# Fitting a nanobody to the F subunit of a vacuolar ATPase

This site asks a binder to do two kinds of chemistry at close quarters. A largely helical surface puts acidic side chains, which are costly to strip of water without a polar partner, beside a phenylalanine, prolines and aliphatic residues that favor being covered. The target is the F subunit of a vacuolar H+-transporting two-sector ATPase from Paracoccaceae.

Target sequence: MARGEVCFIGDEVTAAGFRMAGLRIVVPEPGGAARAFRDAQADAAMIYLSPEVADEIPFADLTAALRGADPLVLVVPDIAGRKTPPDLPKRILSLLGLDS

Starting nanobody: QVQLQESGGGLVQAGGSLRLSCAASGTSISNLPVGWYRQAPGKERELVAGITRRGLTDYADSVKSRFTISRDNAKNTVYLQMNSLKPEDTAVYYCAAVAVSSFSPMYWGQGTQVTVSS

Predicted starting complex, target first:
Amino acid sequence: MARGEVCFIGDEVTAAGFRMAGLRIVVPEPGGAARAFRDAQADAAMIYLSPEVADEIPFADLTAALRGADPLVLVVPDIAGRKTPPDLPKRILSLLGLDS
Amino acid sequence: QVQLQESGGGLVQAGGSLRLSCAASGTSISNLPVGWYRQAPGKERELVAGITRRGLTDYADSVKSRFTISRDNAKNTVYLQMNSLKPEDTAVYYCAAVAVSSFSPMYWGQGTQVTVSS
């Protein structure tokens, strides 16, 4: 799977790590998360959502997408209410077998 | 362990109202997106109403304006207010919560029967 087919939608700090790894990045403007999610579904193979972005997506849209397999949609873990760890991109790439 | 329990179902005449409750234990319901689903005999389970952690609500077209989903964090409960009930609303109603995690598992209640007579 090419890394450009994996999209991260979330905050700028976490996105910077994914951007350096060569993944496609979307940092939505306020109120734009649901639209960004719909647009990404048109051409990504996999979409990672931050928990904050997932909160802005209507329940029907989020759950329909989570049940699908093309694209595969996952929500990044919210560890102890903390912000996304700086090394989360490495952890996700390793979990998916995309690290080289 | 997250557990959900529905209540408030029953028999009601068309045009009537019911309020379903979904009480959670083992977690705070304020931290989970929650939806109400229904399954009529011989049909697939369908989403009726949903509410996000931020309180954004959405509804199936068939129930829009008649049903209202809400959350009471103090009681750790999500409600479905059902007004202007029709025989077509007859189904087992389930509440479900989605864990916001890498696998986003869904937790389901046992269901409560709603029967609307004409």
């Amino acid at each position: 799977m090419a890394r450009g087919e994996v999209c991260f939608i979330g905050d700028e700090v976490t996105a910077a790590g994914f951007r350096m790894a060569g993944l496609r990045i979307v940092v939505p403007e306020p109120g734009g998360a649901a639209r960004a999610f719909r647009d990404a579904q048109a051409d990504a193979a996999m979409i990672y959502l931050s928990p904050e972005v997932a909160d802005e997506i209507p329940f029907a849209d989020l759950t329909a997408a989570l049940r699908g397999a093309d694209p595969l949609v996952l929500v990044v873990p919210d560890i102890a209410g903390r912000k996304t760890p700086p090394d989360l991109p490495k952890r996700i790439l390793s979990l998916l077998g995309l690290d080289s | 362990q997250v557990q959900l329990q529905e209540s408030g179902g029953g028999l009601v005449q068309a045009g009537g109202s019911l309020r379903l409750s979904c009480a959670a234990s083992g977690t705070s319901i304020s931290n989970l997106p929650v939806g109400w689903y229904r399954q009529a005999p011989g049909k697939e389970r369908e989403l009726v109403a949903g509410i996000t952690r931020r309180g954004l609500t959405d509804y199936a077209d068939s129930v829009k304006s008649r049903f209202t989903i809400s959350r009471d964090n103090a009681k750790n409960t999500v409600y479905l207010q059902m007004n202007s009930l029709k025989p077509e609303d007859t189904a087992v109603y389930y509440c479900a919560a989605v864990a916001v995690s890498s696998f986003s598992p869904m937790y389901w209640g046992q269901g409560t029967q709603v029967t609307v007579s004409s």

Every structure and binding outcome here is a computed prediction, with nothing measured at the bench. Numbering runs sequentially along each chain and follows no antibody scheme.

In the starting model, binder P33, Y37, L47, D58 and V98 gather around target F59. In CDR2, binder R53 and R54 form salt bridges with target D55 and E56, respectively, while CDR3 reaches target P51, L66, V75 and P77. Each step modifies the baseline, meaning the best design so far.

## 1. R53->K

The model says R53->K weakens the interface. Binder R53 packs against target D55 and forms a salt bridge with it. Lysine keeps the packing and makes a backbone hydrogen bond, but loses the bridge. Binder T52 gains packing on D55, while CDR3 loses its hydrogen bond to target V75 and its contact with L66.

Positive charge alone seems insufficient, perhaps because lysine lacks the reach and flat guanidinium group that suit arginine to a carboxylate. R53 stays.

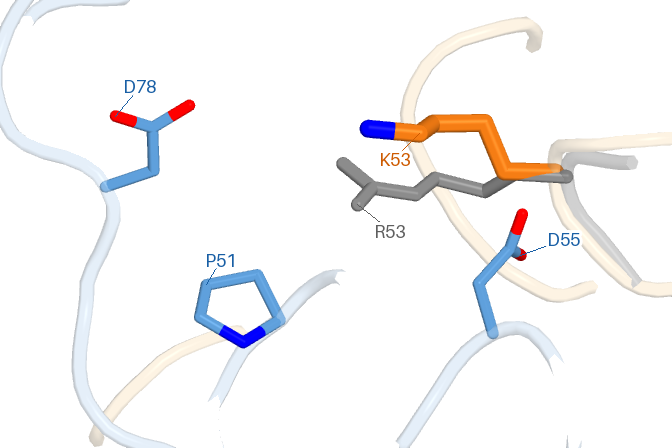
R53->K near target P51, D55 and D78, with the old side chain in gray, the new one in orange and target residues in blue. These views use one predicted model apiece and draw its polar contacts as dashes; the description keeps to bonds found in a majority of the models.

## 2. G50->A + V98->G + S102->A

Against the target, the G50->A + V98->G + S102->A variant is predicted to perform far worse than the baseline. Beforehand, binder G50 grazes target F59, binder V98 packs on that ring, and binder S102 meets target V75 and P77.

The variant has no reliable pose, so its contacts cannot be read. Adding a methyl in one place and removing a valine in another may spoil the seat for F59, but no single change can be blamed. All three are dropped.

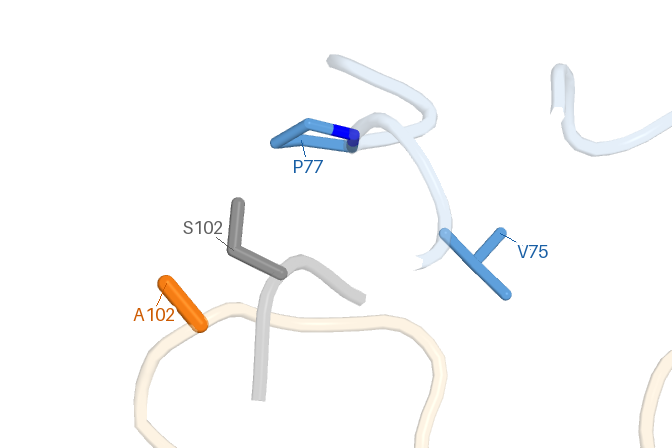
S102->A beside target V75 and P77, with the variant laid onto the earlier design's pose.

## 3. P105->E

The P105->E variant and the baseline are expected to bind about equally. Neither proline nor glutamate at this CDR3 position holds a steady contact with the target. Elsewhere, CDR2 gains packing on target D55 and E56, while CDR3 loses packing on target P51 and the hydrogen bond to V75. These shifts may cancel, and the baseline keeps P105.

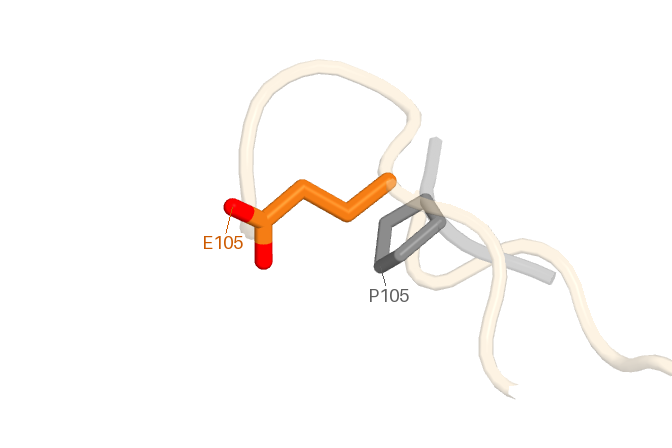
P105->E, with no target residue close enough to be drawn.

## 4. T52->L + V100->I + S104->A

In the model, T52->L + V100->I + S104->A greatly weakens the interface. Binder T52 normally hydrogen-bonds to the backbone of target D55. In CDR3, V100 rests on target P51 and V75, and S104 on target L66.

No trustworthy pose emerges afterward. Leucine has no hydroxyl to offer the target backbone, which is a plausible cost, although the three effects cannot be separated here. The baseline stands.

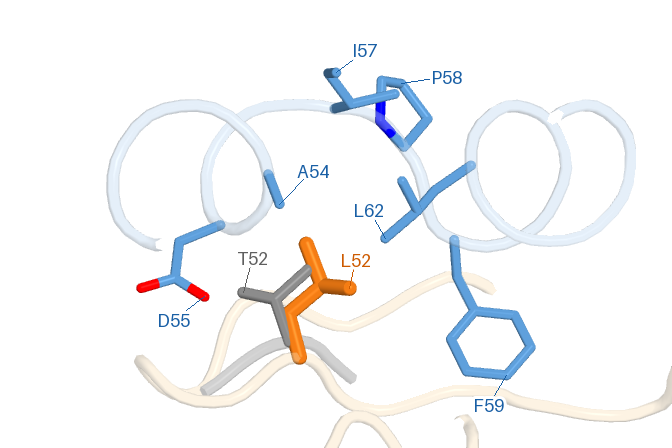
T52->L among target A54, D55, I57, P58, F59 and L62.

## 5. G35->Q + S102->W + S104->N

The G35->Q + S102->W + S104->N variant fares far worse than the baseline in the prediction. Each change enlarges a small binder residue: G35 at the edge of target F59, S102 against target V75 and P77, and S104 against target L66. Crowding is a reasonable guess, but the model cannot place this variant with confidence, and it is set aside.

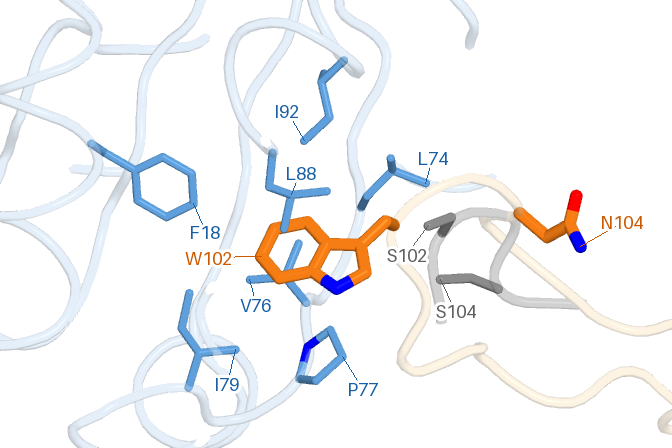
S102->W and S104->N, with target residues including L74, V76, P77 and I79.

## 6. P33->A + R54->K + S102->G

Set beside the baseline, the P33->A + R54->K + S102->G variant is predicted to bind tighter. Binder A33 still packs on target F59. Binder K54 stays against target D55 but gives up the arginine's packing and salt bridge with E56. Binder G102 loses packing on target P77 yet keeps the main-chain hydrogen bond to V75, which needs no side chain.

Around them, binder T52, L56 and M106 gain packing on target D55, E56 and T63, respectively, while binder V98 comes off target F59. Smaller residues may let the loops settle better, though the credit belongs to the set. All three enter the new baseline.

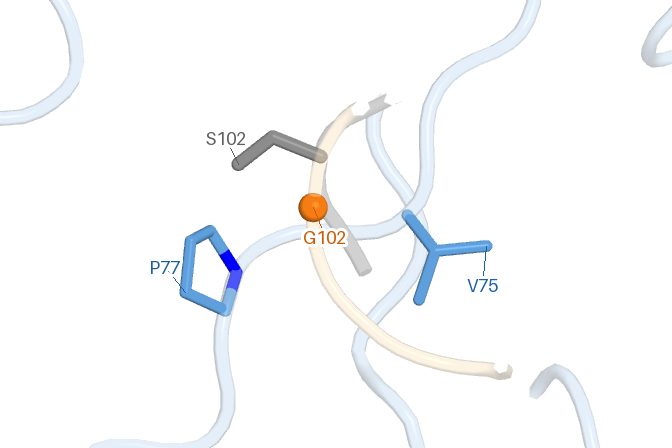
S102->G beside target V75 and P77.

## 7. I51->G + R53->W + L56->V

The model says I51->G + R53->W + L56->V leaves the interface about as strong, although the pose shifts. Binder position 51 only brushes target F59 either way. Binder W53 trades the salt bridge for a backbone hydrogen bond to target D55 and packing on V75. Binder V56 lies on target D55, where leucine covered E56 and P58.

Binder T52 and K54 make new hydrogen bonds to target D55, and binder V98 reaches target R67. In exchange, T52 loses its bond to the D55 backbone, and binder A33 and L47 leave target F59 and A60, respectively. This looks like an alternative arrangement of similar merit, and it is not carried forward.

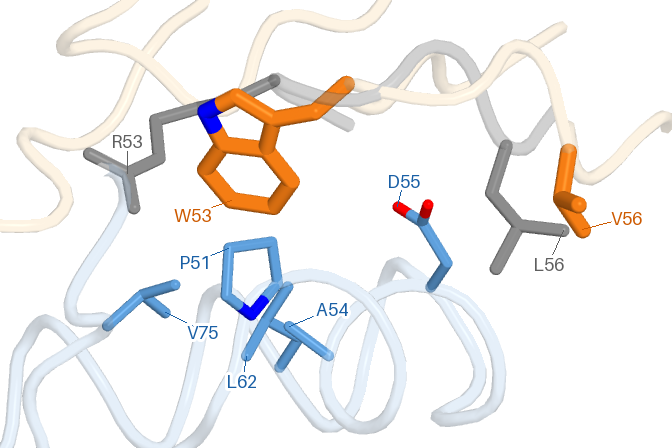
R53->W and L56->V near target P51, A54, D55, L62 and V75, with the old binder laid onto the new pose.

## 8. T52->I

Against the target, the T52->I variant is computed to do far worse than the baseline. Isoleucine retains packing on target D55 and adds contact with F59, but the hydrogen bond to the D55 backbone disappears.

Both side chains branch at the beta carbon, so the comparison points toward threonine's hydroxyl, with extra bulk as another possible cost. Covering a backbone polar group while removing its partner is usually unfavorable, and the same reading fits the leucine in step 4. T52 stays.

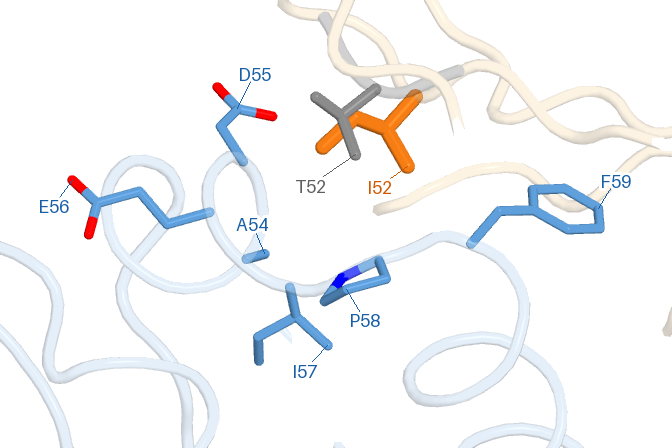
T52->I beside the target stretch from A54 to F59.

## 9. R53->H

Compared with the baseline, the R53->H variant is expected to bind far more weakly. Arginine supplies packing and a salt bridge at target D55, whereas the histidine variant has no dependable pose. Histidine is shorter and mostly uncharged at neutral pH, so it probably cannot replace that interaction. The change is dropped.

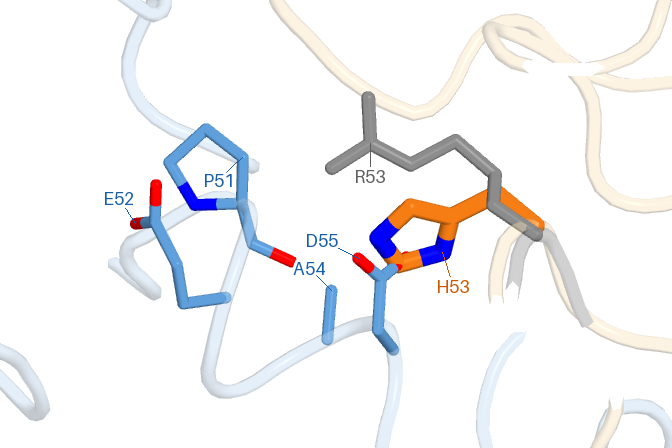
R53->H near target P51, E52, A54 and D55, with the variant laid onto the earlier design's pose.

## 10. D58->Y

According to the model, D58->Y severely weakens the interface. Binder D58 packs on target P58 and F59 and hydrogen-bonds to the backbone of F59 and A60. A small carboxylate is well suited to the free amide groups at the start of a helix. A large, neutral tyrosine is unlikely to serve the same way, and no convincing pose is found. The aspartate stays.

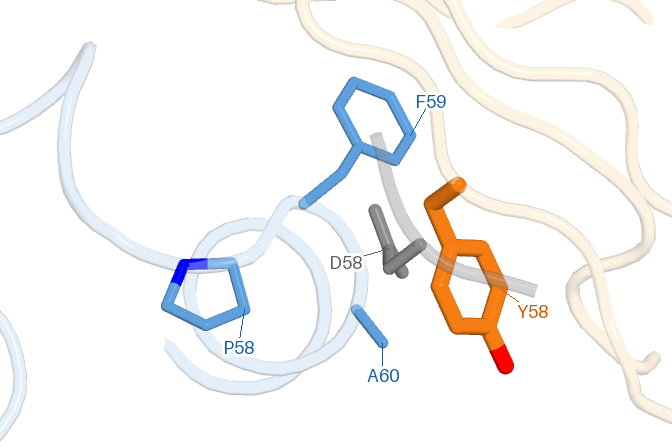
D58->Y beside target P58, F59 and A60.

## 11. I51->W

The I51->W variant performs worse than the baseline in the modelled complex. Old and new residues alike make only glancing contact with target F59. The differences lie elsewhere: binder Y37 leaves F59 for target T63 and R67, and binder L56 loses target E56. The bulky indole may act indirectly, disturbing how the nanobody presents its binding face. I51 is retained.

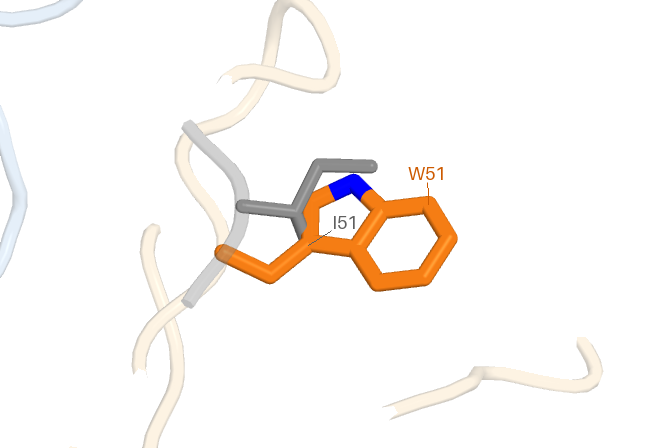
I51->W, with no target residue near enough to be drawn.

## 12. I51->E + L56->F + G102->K

For I51->E + L56->F + G102->K versus the baseline, predicted binding is far weaker. Beforehand, binder I51 is marginal to target F59, binder L56 covers target E56 and P58, and binder G102 pairs with the backbone of target V75. Two new charges and a larger ring arrive together, and without a credible pose the contacts cannot say which matters. None is kept.

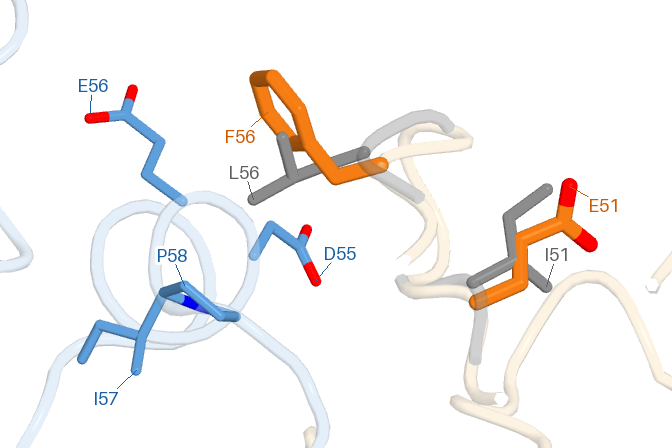
L56->F and I51->E, with target D55, E56, I57 and P58.

## 13. S101->V

The model says S101->V leaves interface strength essentially unchanged. Binder S101 skims target V75, P77 and D78, while valine packs on target P51 and P77. A nonpolar side chain against prolines is sensible chemistry, and the contacts do not explain why it brings no clear gain. The baseline keeps serine.

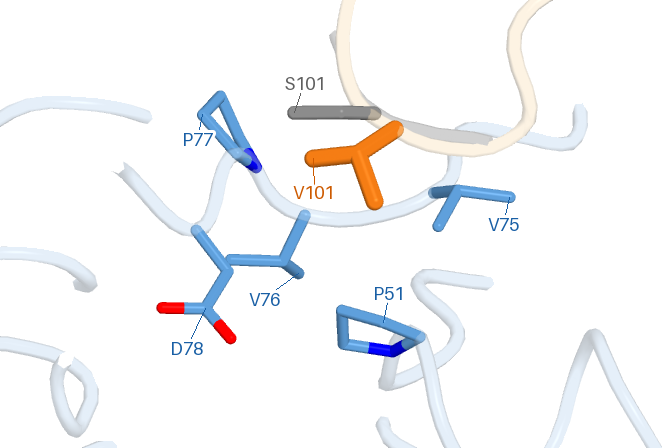
S101->V near target P51, V75, V76, P77 and D78.

## 14. V100->I

Against the target, the V100->I variant is predicted to outperform the baseline. In that baseline, binder V100 only lightly touches target P51, A54, D55 and V75. Isoleucine packs against V75, and binder V98 regains its contact with target F59.

The added carbon seems to take up slack in a nonpolar patch while preserving beta branching. This change also appeared in step 4, which suggests that its companions or the earlier background caused that loss. I100 joins the baseline.

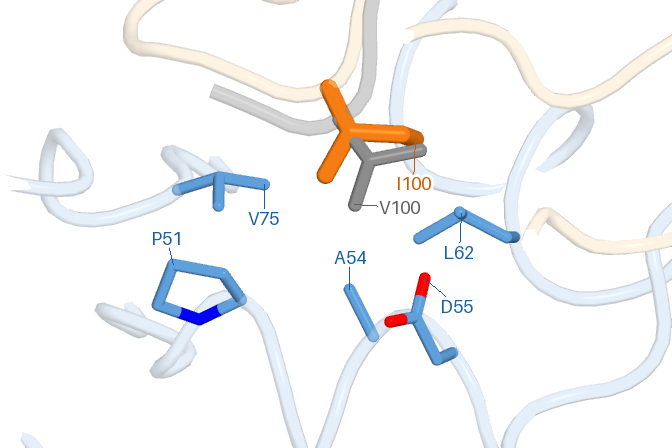
V100->I among target P51, A54, D55, L62 and V75.

## 15. V34->T + G35->F + S101->A

Next to the new baseline, the V34->T + G35->F + S101->A variant is expected to bind far more weakly. Binder V34 and G35 lie at the fringe of target F59, and binder S101 at the fringe of target V75 and P77. The variant cannot be placed reliably. As in step 5, a large residue at binder position 35 may take room that F59 needs, though neither step isolates it. The set is discarded.

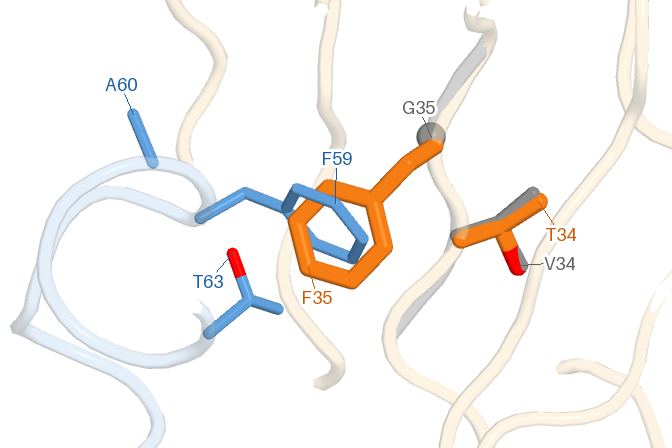
G35->F and V34->T near target F59, A60 and T63, with the variant laid onto the earlier design's pose.

## 16. M106->E

In the model, M106->E leaves the interface about as strong as before. Binder M106 lies loosely by target F59, T63 and R67. Glutamate forms a salt bridge with R67, and binder Y37 gains a hydrogen bond to that arginine, but binder V98 loses its packing on target F59. The lost packing and the cost of desolvating charges may offset the new bonds. M106 stays.

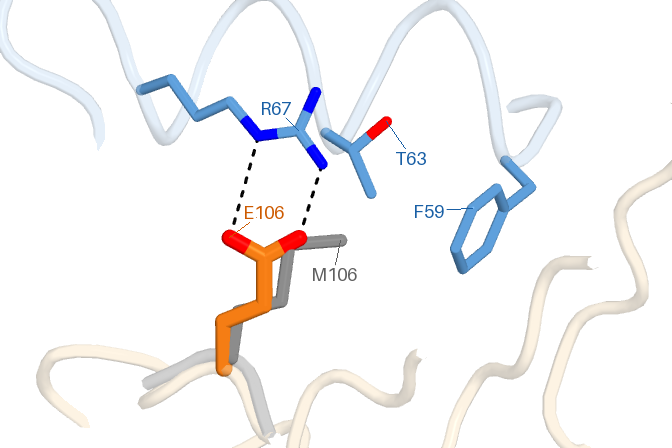
M106->E near target F59, T63 and R67.

## 17. R53->Q

The R53->Q variant is computed to perform worse than the baseline. Like lysine in step 1, glutamine packs on target D55 and makes a backbone hydrogen bond to it, without a salt bridge. Every lone replacement tried for binder R53 has lost ground, suggesting that this pose relies on the bridge. Tryptophan breaks even only with other changes and a shifted pose. Arginine is kept.

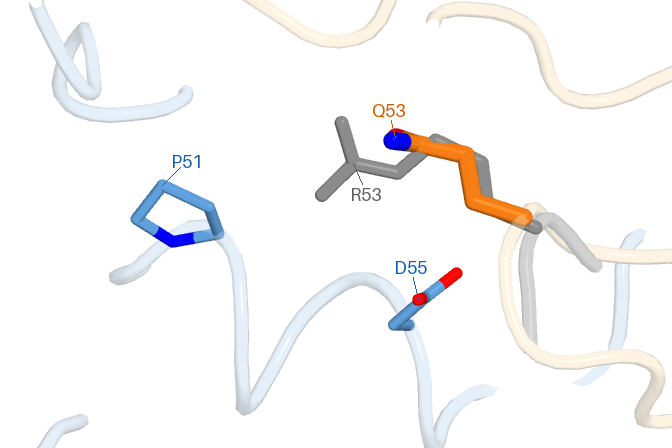
R53->Q beside target P51 and D55.

## 18. F103->M

Between the F103->M variant and the baseline, predicted binding is about the same. Both side chains reach from CDR3 to pack on target L74, so this contact appears to accept a flexible hydrophobic group as readily as an aromatic ring. The baseline retains F103.

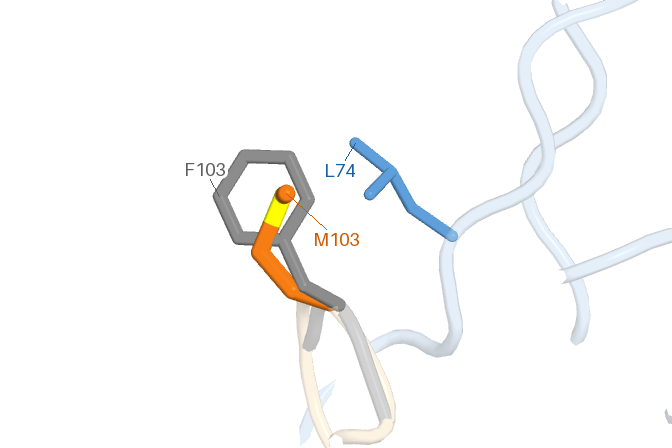
F103->M beside target L74.

## 19. G35->A

The model says G35->A weakens the interface. Where binder G35 hardly reaches target F59, alanine packs against it, and binder M106 gains contact with the ring too. Those gains alone do not explain a loss. Possibly even a methyl nudges F59 from its preferred seat, which would agree with the larger losses in variants carrying glutamine or phenylalanine here. G35 stays.

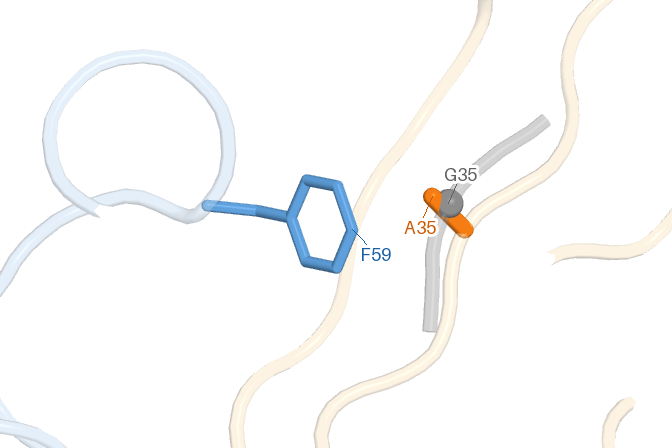
G35->A beside target F59.

## The final design and what the target wants

The best design is the baseline from step 14, carrying P33->A + R54->K + V100->I + S102->G. It is predicted to bind far better than the starting nanobody, with moderate confidence in the modelled interface.

Final sequence: QVQLQESGGGLVQAGGSLRLSCAASGTSISNLAVGWYRQAPGKERELVAGITRKGLTDYADSVKSRFTISRDNAKNTVYLQMNSLKPEDTAVYYCAAVAISGFSPMYWGQGTQVTVSS

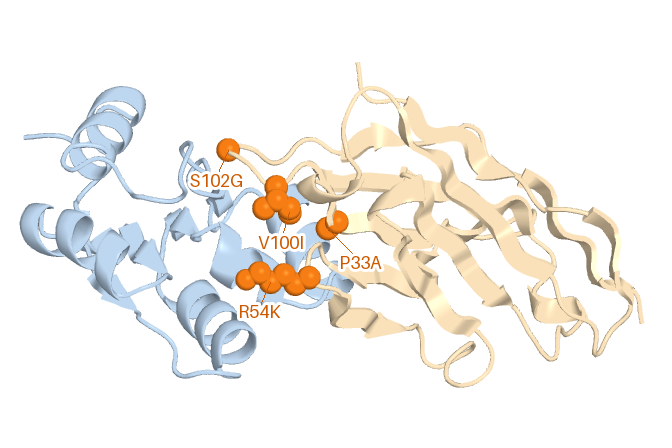
The whole final complex, with the target in pale blue, the binder in pale orange and side chains that differ from the start as orange spheres.

The predictions favor precise polar partners in CDR2: binder T52 for the backbone of target D55, binder R53 for its carboxylate, and binder D58 for the backbone of target F59 and A60. Salt bridges elsewhere seem less valuable, since the one to target E56 is lost in an improved variant and one to target R67 brings no net gain.

They also favor closely fitted nonpolar surfaces. Binder A33, Y37, L47 and V98 surround target F59, with glycine preferred at binder position 35. In CDR3, isoleucine at 100 covers target V75, a small residue at 102 pairs with its backbone, phenylalanine or methionine at 103 meets target L74, and S104 rests on target L66.

The modelled results argue against adding a side chain at binder position 35, putting tryptophan at 51, replacing R53 alone, or trading the hydrogen bonds at 52 and 58 for hydrophobic bulk.